# Substitutions in a minibinder against a Leeia CGNR zinc finger domain-containing protein

The binder covers a largely hydrophobic surface of a CGNR zinc finger domain-containing protein from Leeia, formed by an exposed strand, the loop before it and a neighbouring helix.

Target sequence: MSQHLELTEVSPLCLTVLNSEVWRGTARHIDRLEQPEQWLALVGDWLGWPDDVRASLWASRHSEAAQQALAAARQARAGVRAVLESVLDEGRPWHGPATFPTLVWTAQGLQAAPPPSDWFDLGPYLWLSLAGLLSGEHAKRLKRCADQRGCGWYFLDHSRNLSRQYCSSAACANYARQQRFRQKKEAT

Starting binder sequence: MIRITLKSDGTLKLTFDDSVSKSFRESLEDFVDDYRKNGIGDDDLDDLIDDYVRRFSRLNDDDDEKEEYKKVAKVLVFLFRVALIYFRR

This is the structural model for those sequences.
């Protein structure tokens, strides 16, 4: 049984992690990656960890390793966001450390070396995920939610003409409806 | 099996097992070397991949091996673009 990760399993990780917070810099800010328990849920879901692995890590959630894993993930989330925002707004590449897991090409395609079933530094996998999205054929579909109140979520626009402007949250759907109503009022 | 490592200094390292033909291995190594030596930017990478795919296809009539070469060459372009993002100075 292969322990290596397929690139398709890694590619969506950065959006999941970036979207763990919303309304940054506002009174409505929500961050769902503040505690080791949240890291464990996110990473465990991503890697499909069985209950015994999750229970073992839960028991050690107050350890230095758990705090270091959380801090590394939060730091990587911020770095990845900065690069993505620079690419979306300015088109300038970011300069910073680049650490990747070992990549292996097999008959099953491109794979990354598996992380341990333990607290670990998510950063290399997050950077690989971002790089895959920015370098892949779907890069043009990657967008930031247009809600000017500062939603801050990212999404892949799968519409035929790349016309989607808002993420799928209820708050941004309501805002989009309000903006269309306001624009119609101004035109009359 | 082809093992690809993007090292912390921005270099790609390739290693191969016995299942990979000599011509396949040498062509991929030349591809990586040309990128490194010539300072090729993002907008030239697709031309470089097309050149190496064509050259490999002339050396090898095995349709399965030619198709795998195309797939690996596309992965290398992906990794070169990653390197440009992380190691541009």
């Amino acid at each position: 049984m292969s322990q290596h990760l397929e690139l398709t399993e890694v590619s969506p990780l950065c959006l999941t992690v970036l979207n763990s917070e919303v309304w940054r810099g506002t009174a409505r800010h929500i961050d769902r990656l503040e505690q080791p328990e949240q890291w464990l849920a996110l990473v465990g879901d991503w890697l499909g960890w069985p209950d015994d692995v999750r229970a073992s890590l839960w028991a050690s959630r107050h350890s230095e390793a758990a705090q270091q894993a959380l801090a590394a993930a939060r730091q990587a989330r911020a770095g990845v966001r900065a690069v993505l925002e620079s690419v979306l707004d300015e088109g300038r590449p970011w300069h910073g450390p680049a650490t990747f897991p070992t990549l292996v090409w097999t008959a099953q395609g491109l794979q990354a070396a598996p992380p341990p079933s333990d607290w670990f530094d998510l950063g290399p996998y997050l950077w690989l995920s971002l790089a895959g999205l920015l370098s892949g054929e779907h890069a043009k579909r990657l967008k930031r939610c247009a809600d000017q109140r500062g939603c801050g979520w990212y999404f892949l626009d799968h519409s035929r003409n790349l016309s989607r402007q808002y993420c799928s949250s209820a708050a941004c759907a309501n805002y989009a409806r309000q903006q269309r109503f306001r624009q119609k009022k101004e035109a009359t | 099996m082809i093992r690809i490592t993007l090292k912390s200094d921005g270099t790609l390292k390739l290693t191969f097992d016995d299942s990979v033909s000599k011509s396949f291995r040498e062509s991929l190594e030349d591809f990586v070397d040309d990128y490194r030596k010539n300072g090729i930017g993002d907008d030239d990478l697709d031309d470089l991949i097309d050149d190496y795919v064509r050259r490999f296809s002339r050396l090898n009539d095995d349709d399965d091996e030619k198709e795998e070469y195309k797939k690996v060459a596309k992965v290398l372009v992906f990794l070169f673009r990653v390197a440009l993002i992380y190691f541009r100075r």

The first strand of the 89-residue binder pairs with the target strand through backbone hydrogen bonds to target Leu103 and Trp105. Its third helix runs from target Trp105 towards target Phe100 and Ala131. Below, target residues are labelled as such, and all others belong to the binder. All structures and binding outcomes are computational estimates, and none has been measured.

## Phe78Leu

Phe78, in the third helix, rests against target Ala131, Gly132 and Ser135. Leucine here is predicted to weaken binding, and the starting design is kept. The mutant cannot be placed reliably on the target, but leucine may cover this helical patch less well than a ring.

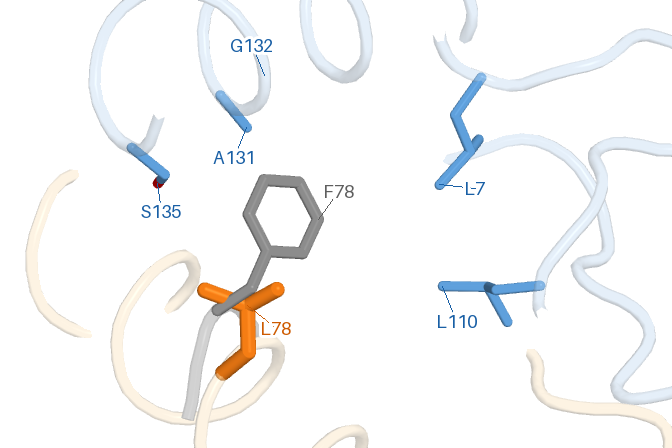
Phe78Leu, with the old side chain in gray, the new one in orange and target residues, including Ala131, Gly132 and Ser135, in blue. Throughout, dashed lines are the polar contacts of just the one model drawn; the text follows the consensus of the predictions, so the two can differ.

## Glu68Pro

Glu68 lies earlier in the same helix and only grazes target Trp105. Proline is predicted to be strongly deleterious and is dropped. No dependable binding geometry emerges. Lacking a backbone amide hydrogen, proline probably disrupts the helix.

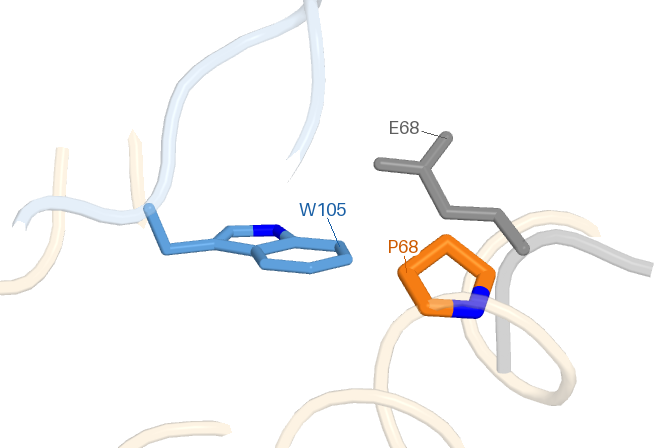
Glu68Pro beside target Trp105.

## Val75Glu

Helical Val75 contacts target Trp105 and Leu110. The glutamate mutant is predicted to bind worse and is set aside. It reaches the same residues, probably at the cost of burying a charge among nonpolar groups. Arg3 and Phe87 also lose contact with target Val104 and Ala98, respectively.

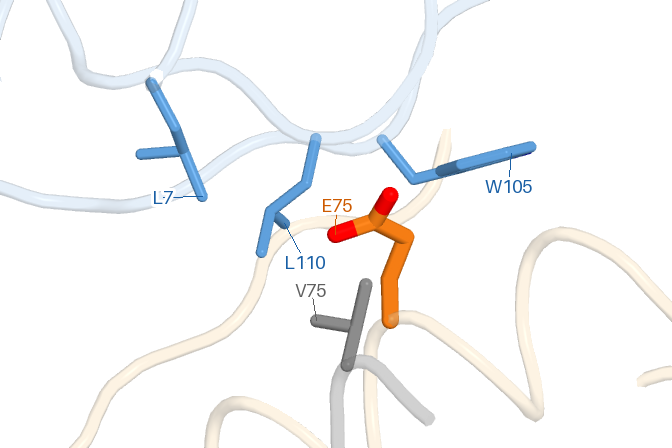
Val75Glu among target Leu7, Trp105 and Leu110.

## Leu6Phe/Lys71Phe

Leu6, in the first strand, touches target Phe100, while helical Lys71 lies against target Trp105. By the model, the double mutant is much less likely to bind, so neither substitution is kept. Its placement is uncertain. Either ring might crowd the interface, but their effects cannot be separated.

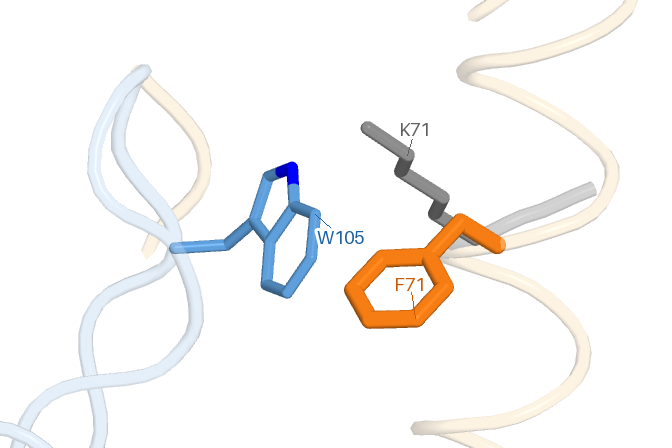
Lys71Phe near target Trp105, with the mutant superimposed on the earlier design's pose.

## Tyr86Phe

Near the end of the third helix, Tyr86 contacts target Ala98, Phe100, Trp127 and Ala131 and hydrogen-bonds to the backbone of target Trp127. Removing its hydroxyl is predicted to be beneficial, making this the best design so far.

Phe86 gives up that bond but keeps the packing, additionally reaches target Val83 and Leu130, and hydrogen-bonds through its backbone to target His95. Ile85 gains target Pro93, while Phe87 leaves target Ala98. The less polar ring probably settles more readily into this hydrophobic pocket.

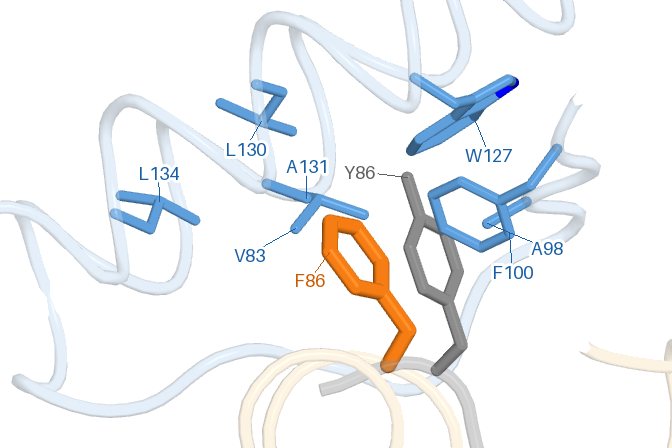
Tyr86Phe among target Val83, Ala98, Phe100, Trp127, Leu130 and Ala131.

## Glu68Tyr

In the best design so far, Glu68 both leans on target Trp105 and hydrogen-bonds to it. Tyrosine is predicted to weaken binding greatly, and glutamate stays. The modelled complex is unreliable, although a bulky ring may be a poor replacement for a carboxylate that can accept a hydrogen bond from the indole.

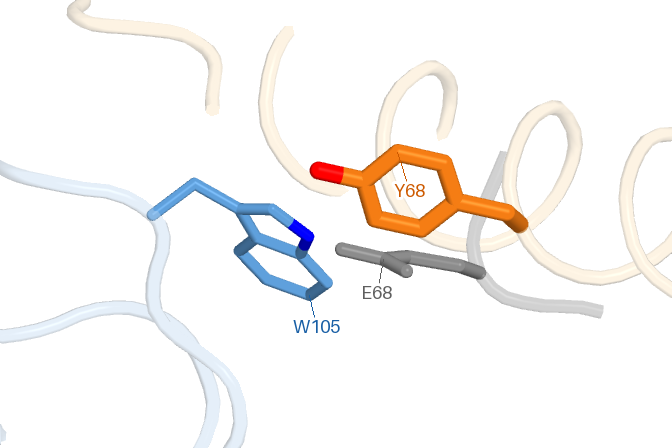
Glu68Tyr beside target Trp105.

## Arg3Met

Arg3, on the pairing strand, lies against target Thr102. Methionine is predicted to be neutral and is not adopted. It preserves that contact, suggesting that a long, flexible side chain matters more here than a positive charge.

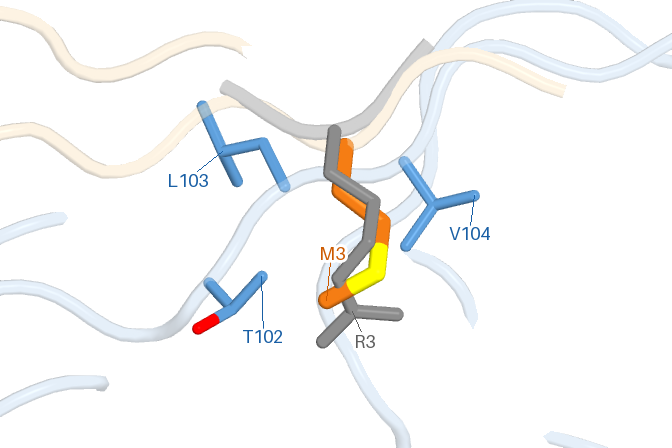
Arg3Met opposite target Thr102, Leu103 and Val104.

## Ile2Tyr

Ile2, in the first strand, pairs with the backbone of target Trp105 and packs against that residue. The tyrosine mutant is predicted to bind far worse and is discarded.

Tyr2 still touches target Trp105, but the binder shifts and its strand slips by two residues. Ile4 now pairs with target Trp105 and Leu6 with target Leu103, while Glu68 loses its hydrogen bond. The ring may not fit the original register.

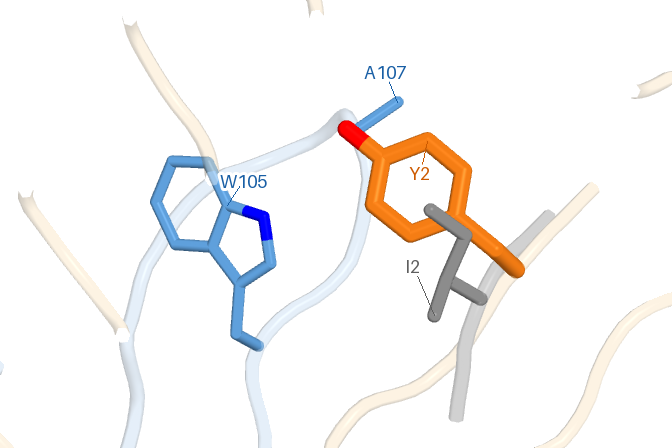
Ile2Tyr near target Trp105 and Ala107, with the previous binder superimposed on the new pose.

## Lys70Arg/Phe87Tyr

Both positions are in the third helix, where Lys70 has no consistent target contact and Phe87 touches target Phe100. Together the substitutions are predicted to strengthen binding, and both join Tyr86Phe in the best design so far.

Arg70 likewise finds no stable partner, and Tyr87 stays against target Phe100. Phe78 loses target Ser135, and Phe86 loses target Val83. These contacts do not explain the gain, and neither substitution can be credited alone.

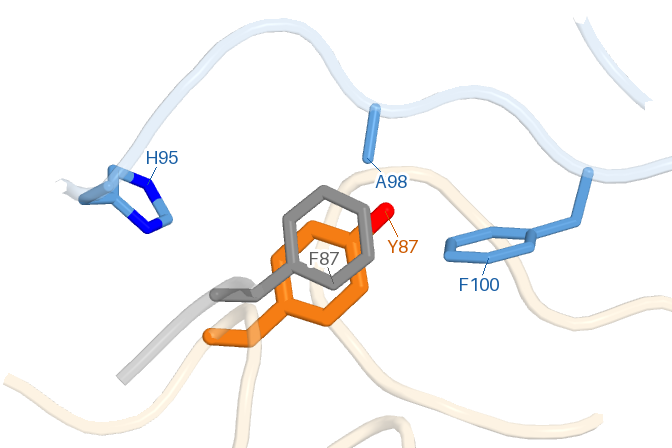
Phe87Tyr near target His95, Ala98 and Phe100.

## Phe78Leu/Arg88Glu

Phe78 now contacts target Leu7, Leu128, Ala131 and Gly132, while Arg88, in the terminal loop, brushes target Arg92. The pair is predicted to be strongly deleterious and is not kept.

Leu78 reaches only target Leu7 and Ser135, and Glu88 meets target His95. Reduced packing at position 78 is a plausible cause, consistent with Phe78Leu alone, but glutamate may also contribute.

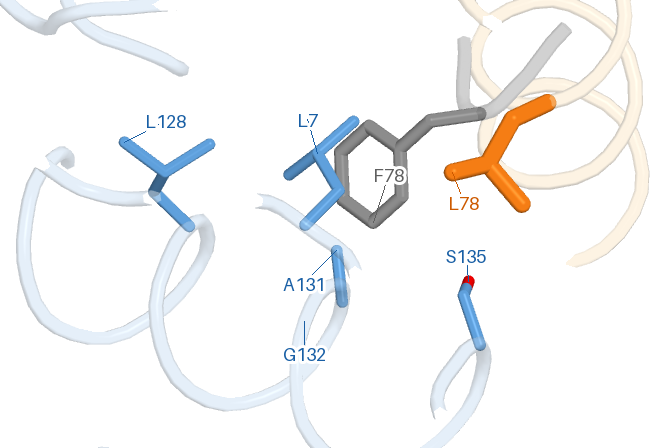
Phe78Leu among target Leu7, Leu128, Ala131, Gly132 and Ser135.

## Ile85Leu

Helical Ile85 sits against target Pro93, Leu134 and Ser135. The model rates the leucine mutant less likely to bind, so isoleucine stays. Of these partners, Leu85 retains only the proline. The two side chains are isomers, so branching near the backbone probably gives the closer fit.

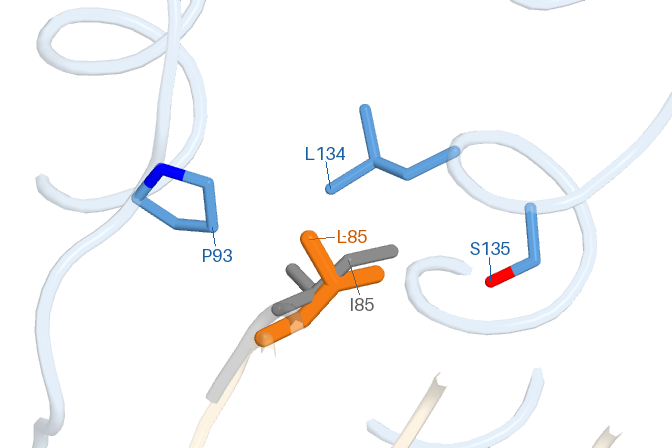
Ile85Leu beside target Pro93, Leu134 and Ser135.

## Phe78Ala

This substitution removes the ring that spans target Leu7, Leu128, Ala131 and Gly132. Binding is predicted to be much weaker, and Phe78 is retained. Alanine only skims target Leu7 and Ser135, and Ile85 loses target Pro93. As with leucine, the likely problem is too little bulk to cover the patch.

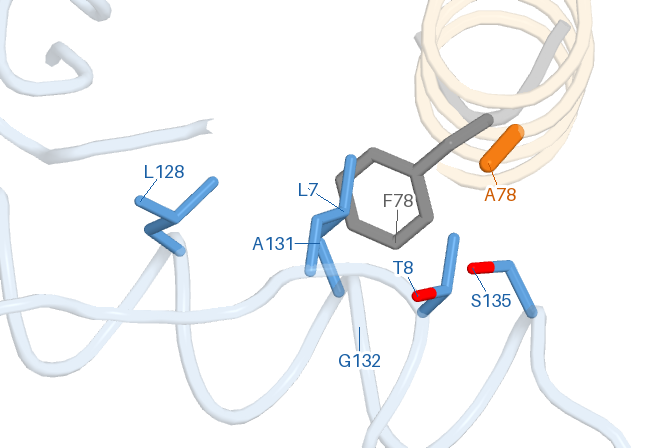
Phe78Ala among target Leu7, Leu128, Ala131, Gly132 and Ser135.

## Ile2Tyr, repeated

Tyrosine again replaces Ile2, which still pairs with and rests on target Trp105 in the best design so far. The mutant is predicted to bind far worse and is rejected. Tyr2 hydrogen-bonds to target Trp105 this time, yet the same register shift appears and Thr5 loses its hydrogen bond to target Thr102. The new bond apparently cannot offset the displaced strand.

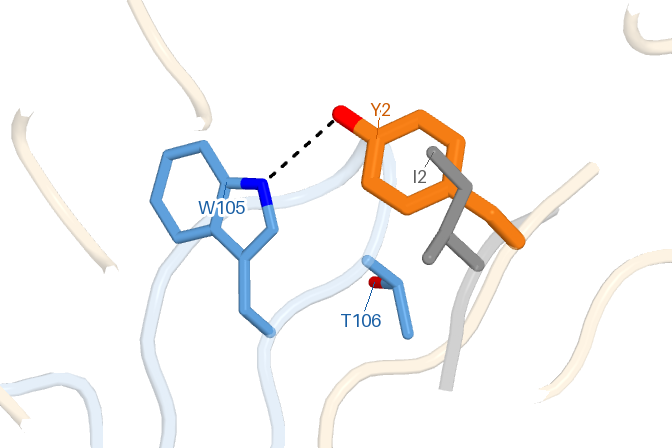
Ile2Tyr near target Trp105 and Thr106, with the previous binder superimposed on the new pose.

## Val75Thr

Val75 now nestles among target Leu7, Trp105 and Leu110. Threonine is predicted to be strongly deleterious, so valine remains. Thr75 loses target Leu7, and Phe78 loses target Leu128 and Ala131. Because threonine nearly matches valine in shape, polarity is the likely cause, as with glutamate.

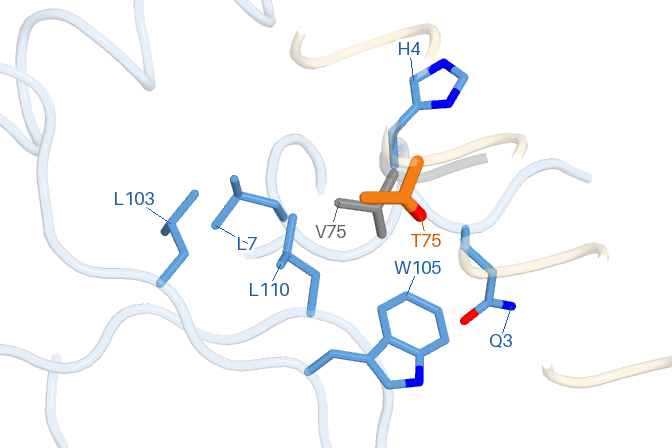
Val75Thr near target Leu7, Leu103, Trp105 and Leu110.

## Arg88Gly

Arg88, just past the third helix, makes only glancing contact with target Arg92. The glycine mutant is predicted to bind better and becomes the best design so far. Gly88 merely brushes target His95, so contacts offer little explanation. Greater backbone freedom may help the helix end settle beside the target loop.

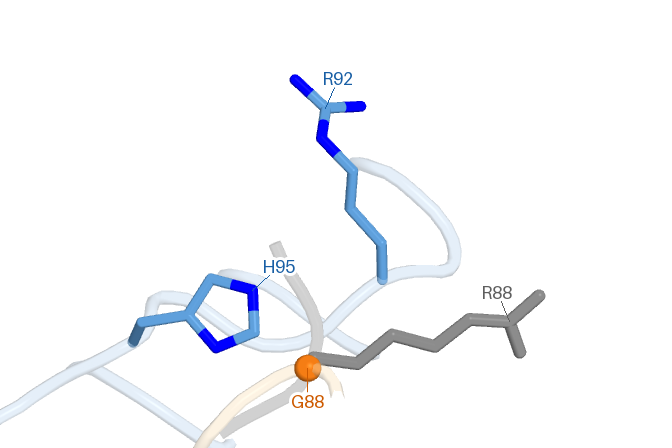
Arg88Gly near target Arg92 and His95.

## Val82Ala

Helical Val82 contacts target Phe100 and Ala131. Alanine is predicted to leave binding about unchanged and is not carried forward. It scarcely reaches either residue, and the backbone hydrogen bond to target His95 passes from Phe86 to Tyr87. Larger neighbours may supply enough packing to tolerate the gap.

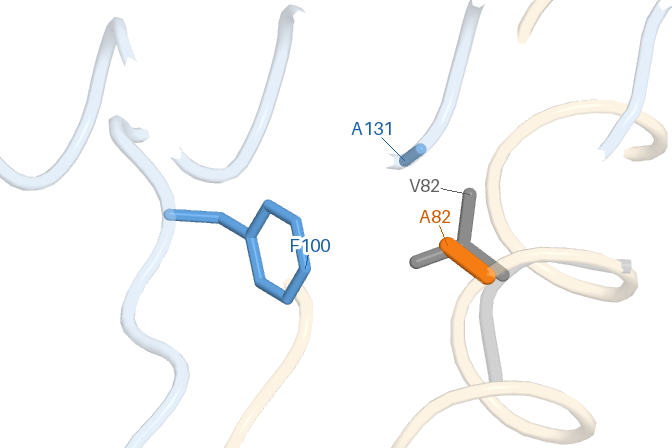
Val82Ala opposite target Phe100 and Ala131.

## Arg3Ile

Arg3 now lies across target Thr102 and Val104. Isoleucine is predicted to weaken binding, and arginine is kept. Ile3 only grazes target Thr102 and Leu103, and Thr5 loses its hydrogen bond to target Thr102. Given the neutral prediction for methionine, shorter reach or branching is a likelier cause than lost charge.

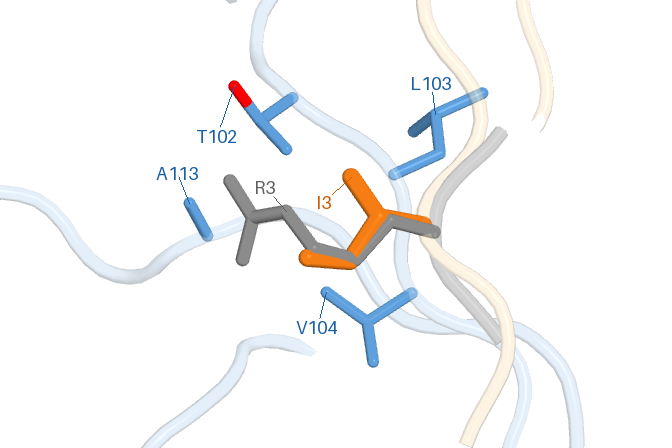
Arg3Ile near target Thr102, Leu103, Val104 and Ala113.

## Ile85Val/Phe86Gln

Ile85 contacts target Pro93, Leu134 and Ser135, while Phe86 fills the pocket lined by target Ala98, Phe100, Trp127, Leu130 and Ala131. By the model, this mutant is far less likely to bind, and it is discarded.

Val85 touches target Trp94 instead. Gln86 keeps target Ala98 and Phe100 and hydrogen-bonds to the backbone of target Gly96 and Pro97. Both residues lose their packing against the target helix, which probably accounts for the decline, although their shares are unknown.

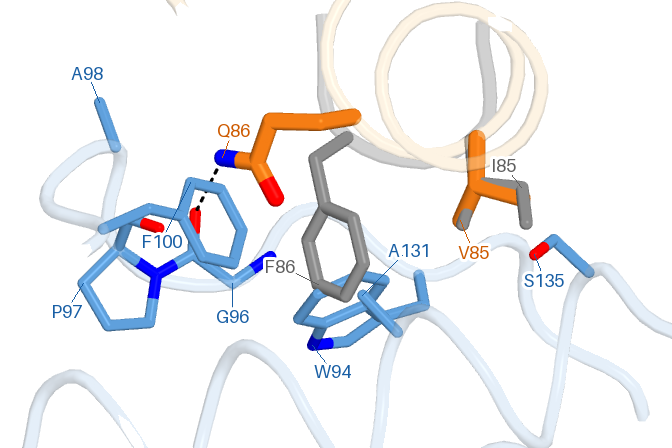
Ile85Val/Phe86Gln near target Trp94, Gly96, Pro97, Ala98 and Phe100.

## Lys70Arg/Tyr86Phe/Phe87Tyr/Arg88Gly

The best design overall carries these four substitutions. It is predicted to bind far better than the starting design, and its interface is modelled with confidence.

Final binder sequence: MIRITLKSDGTLKLTFDDSVSKSFRESLEDFVDDYRKNGIGDDDLDDLIDDYVRRFSRLNDDDDEKEEYRKVAKVLVFLFRVALIFYGR

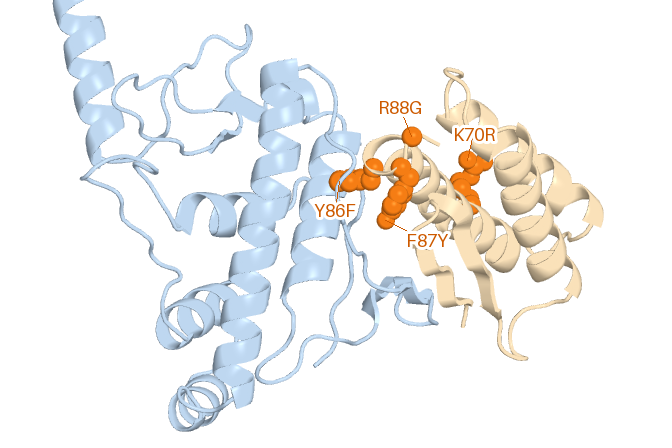
The final complex, with the target in pale blue, the binder in pale orange and side chains that differ from the start as orange spheres.

The predictions favor a binder that pairs one strand with the target and lays a hydrophobic helix face alongside it. Ile2 and Ile4 hold the strand in register with target Trp105 and Leu103, and position 3 suits a long side chain such as arginine or methionine.

Along the helix, they favor glutamate at 68 to hydrogen-bond with target Trp105, nonpolar valine at 75, phenylalanine at 78 over target Ala131 and Gly132, isoleucine at 85, and phenylalanine at 86 in the pocket by target Trp127. Position 82 tolerates alanine, and glycine suits position 88. Arg70 and Tyr87 are supported only as a pair.

The predictions disfavor tyrosine at 2, isoleucine at 3, proline or tyrosine at 68, polar residues at 75, smaller side chains at 78, and changes at 85 and 86 that give up packing against the target helix.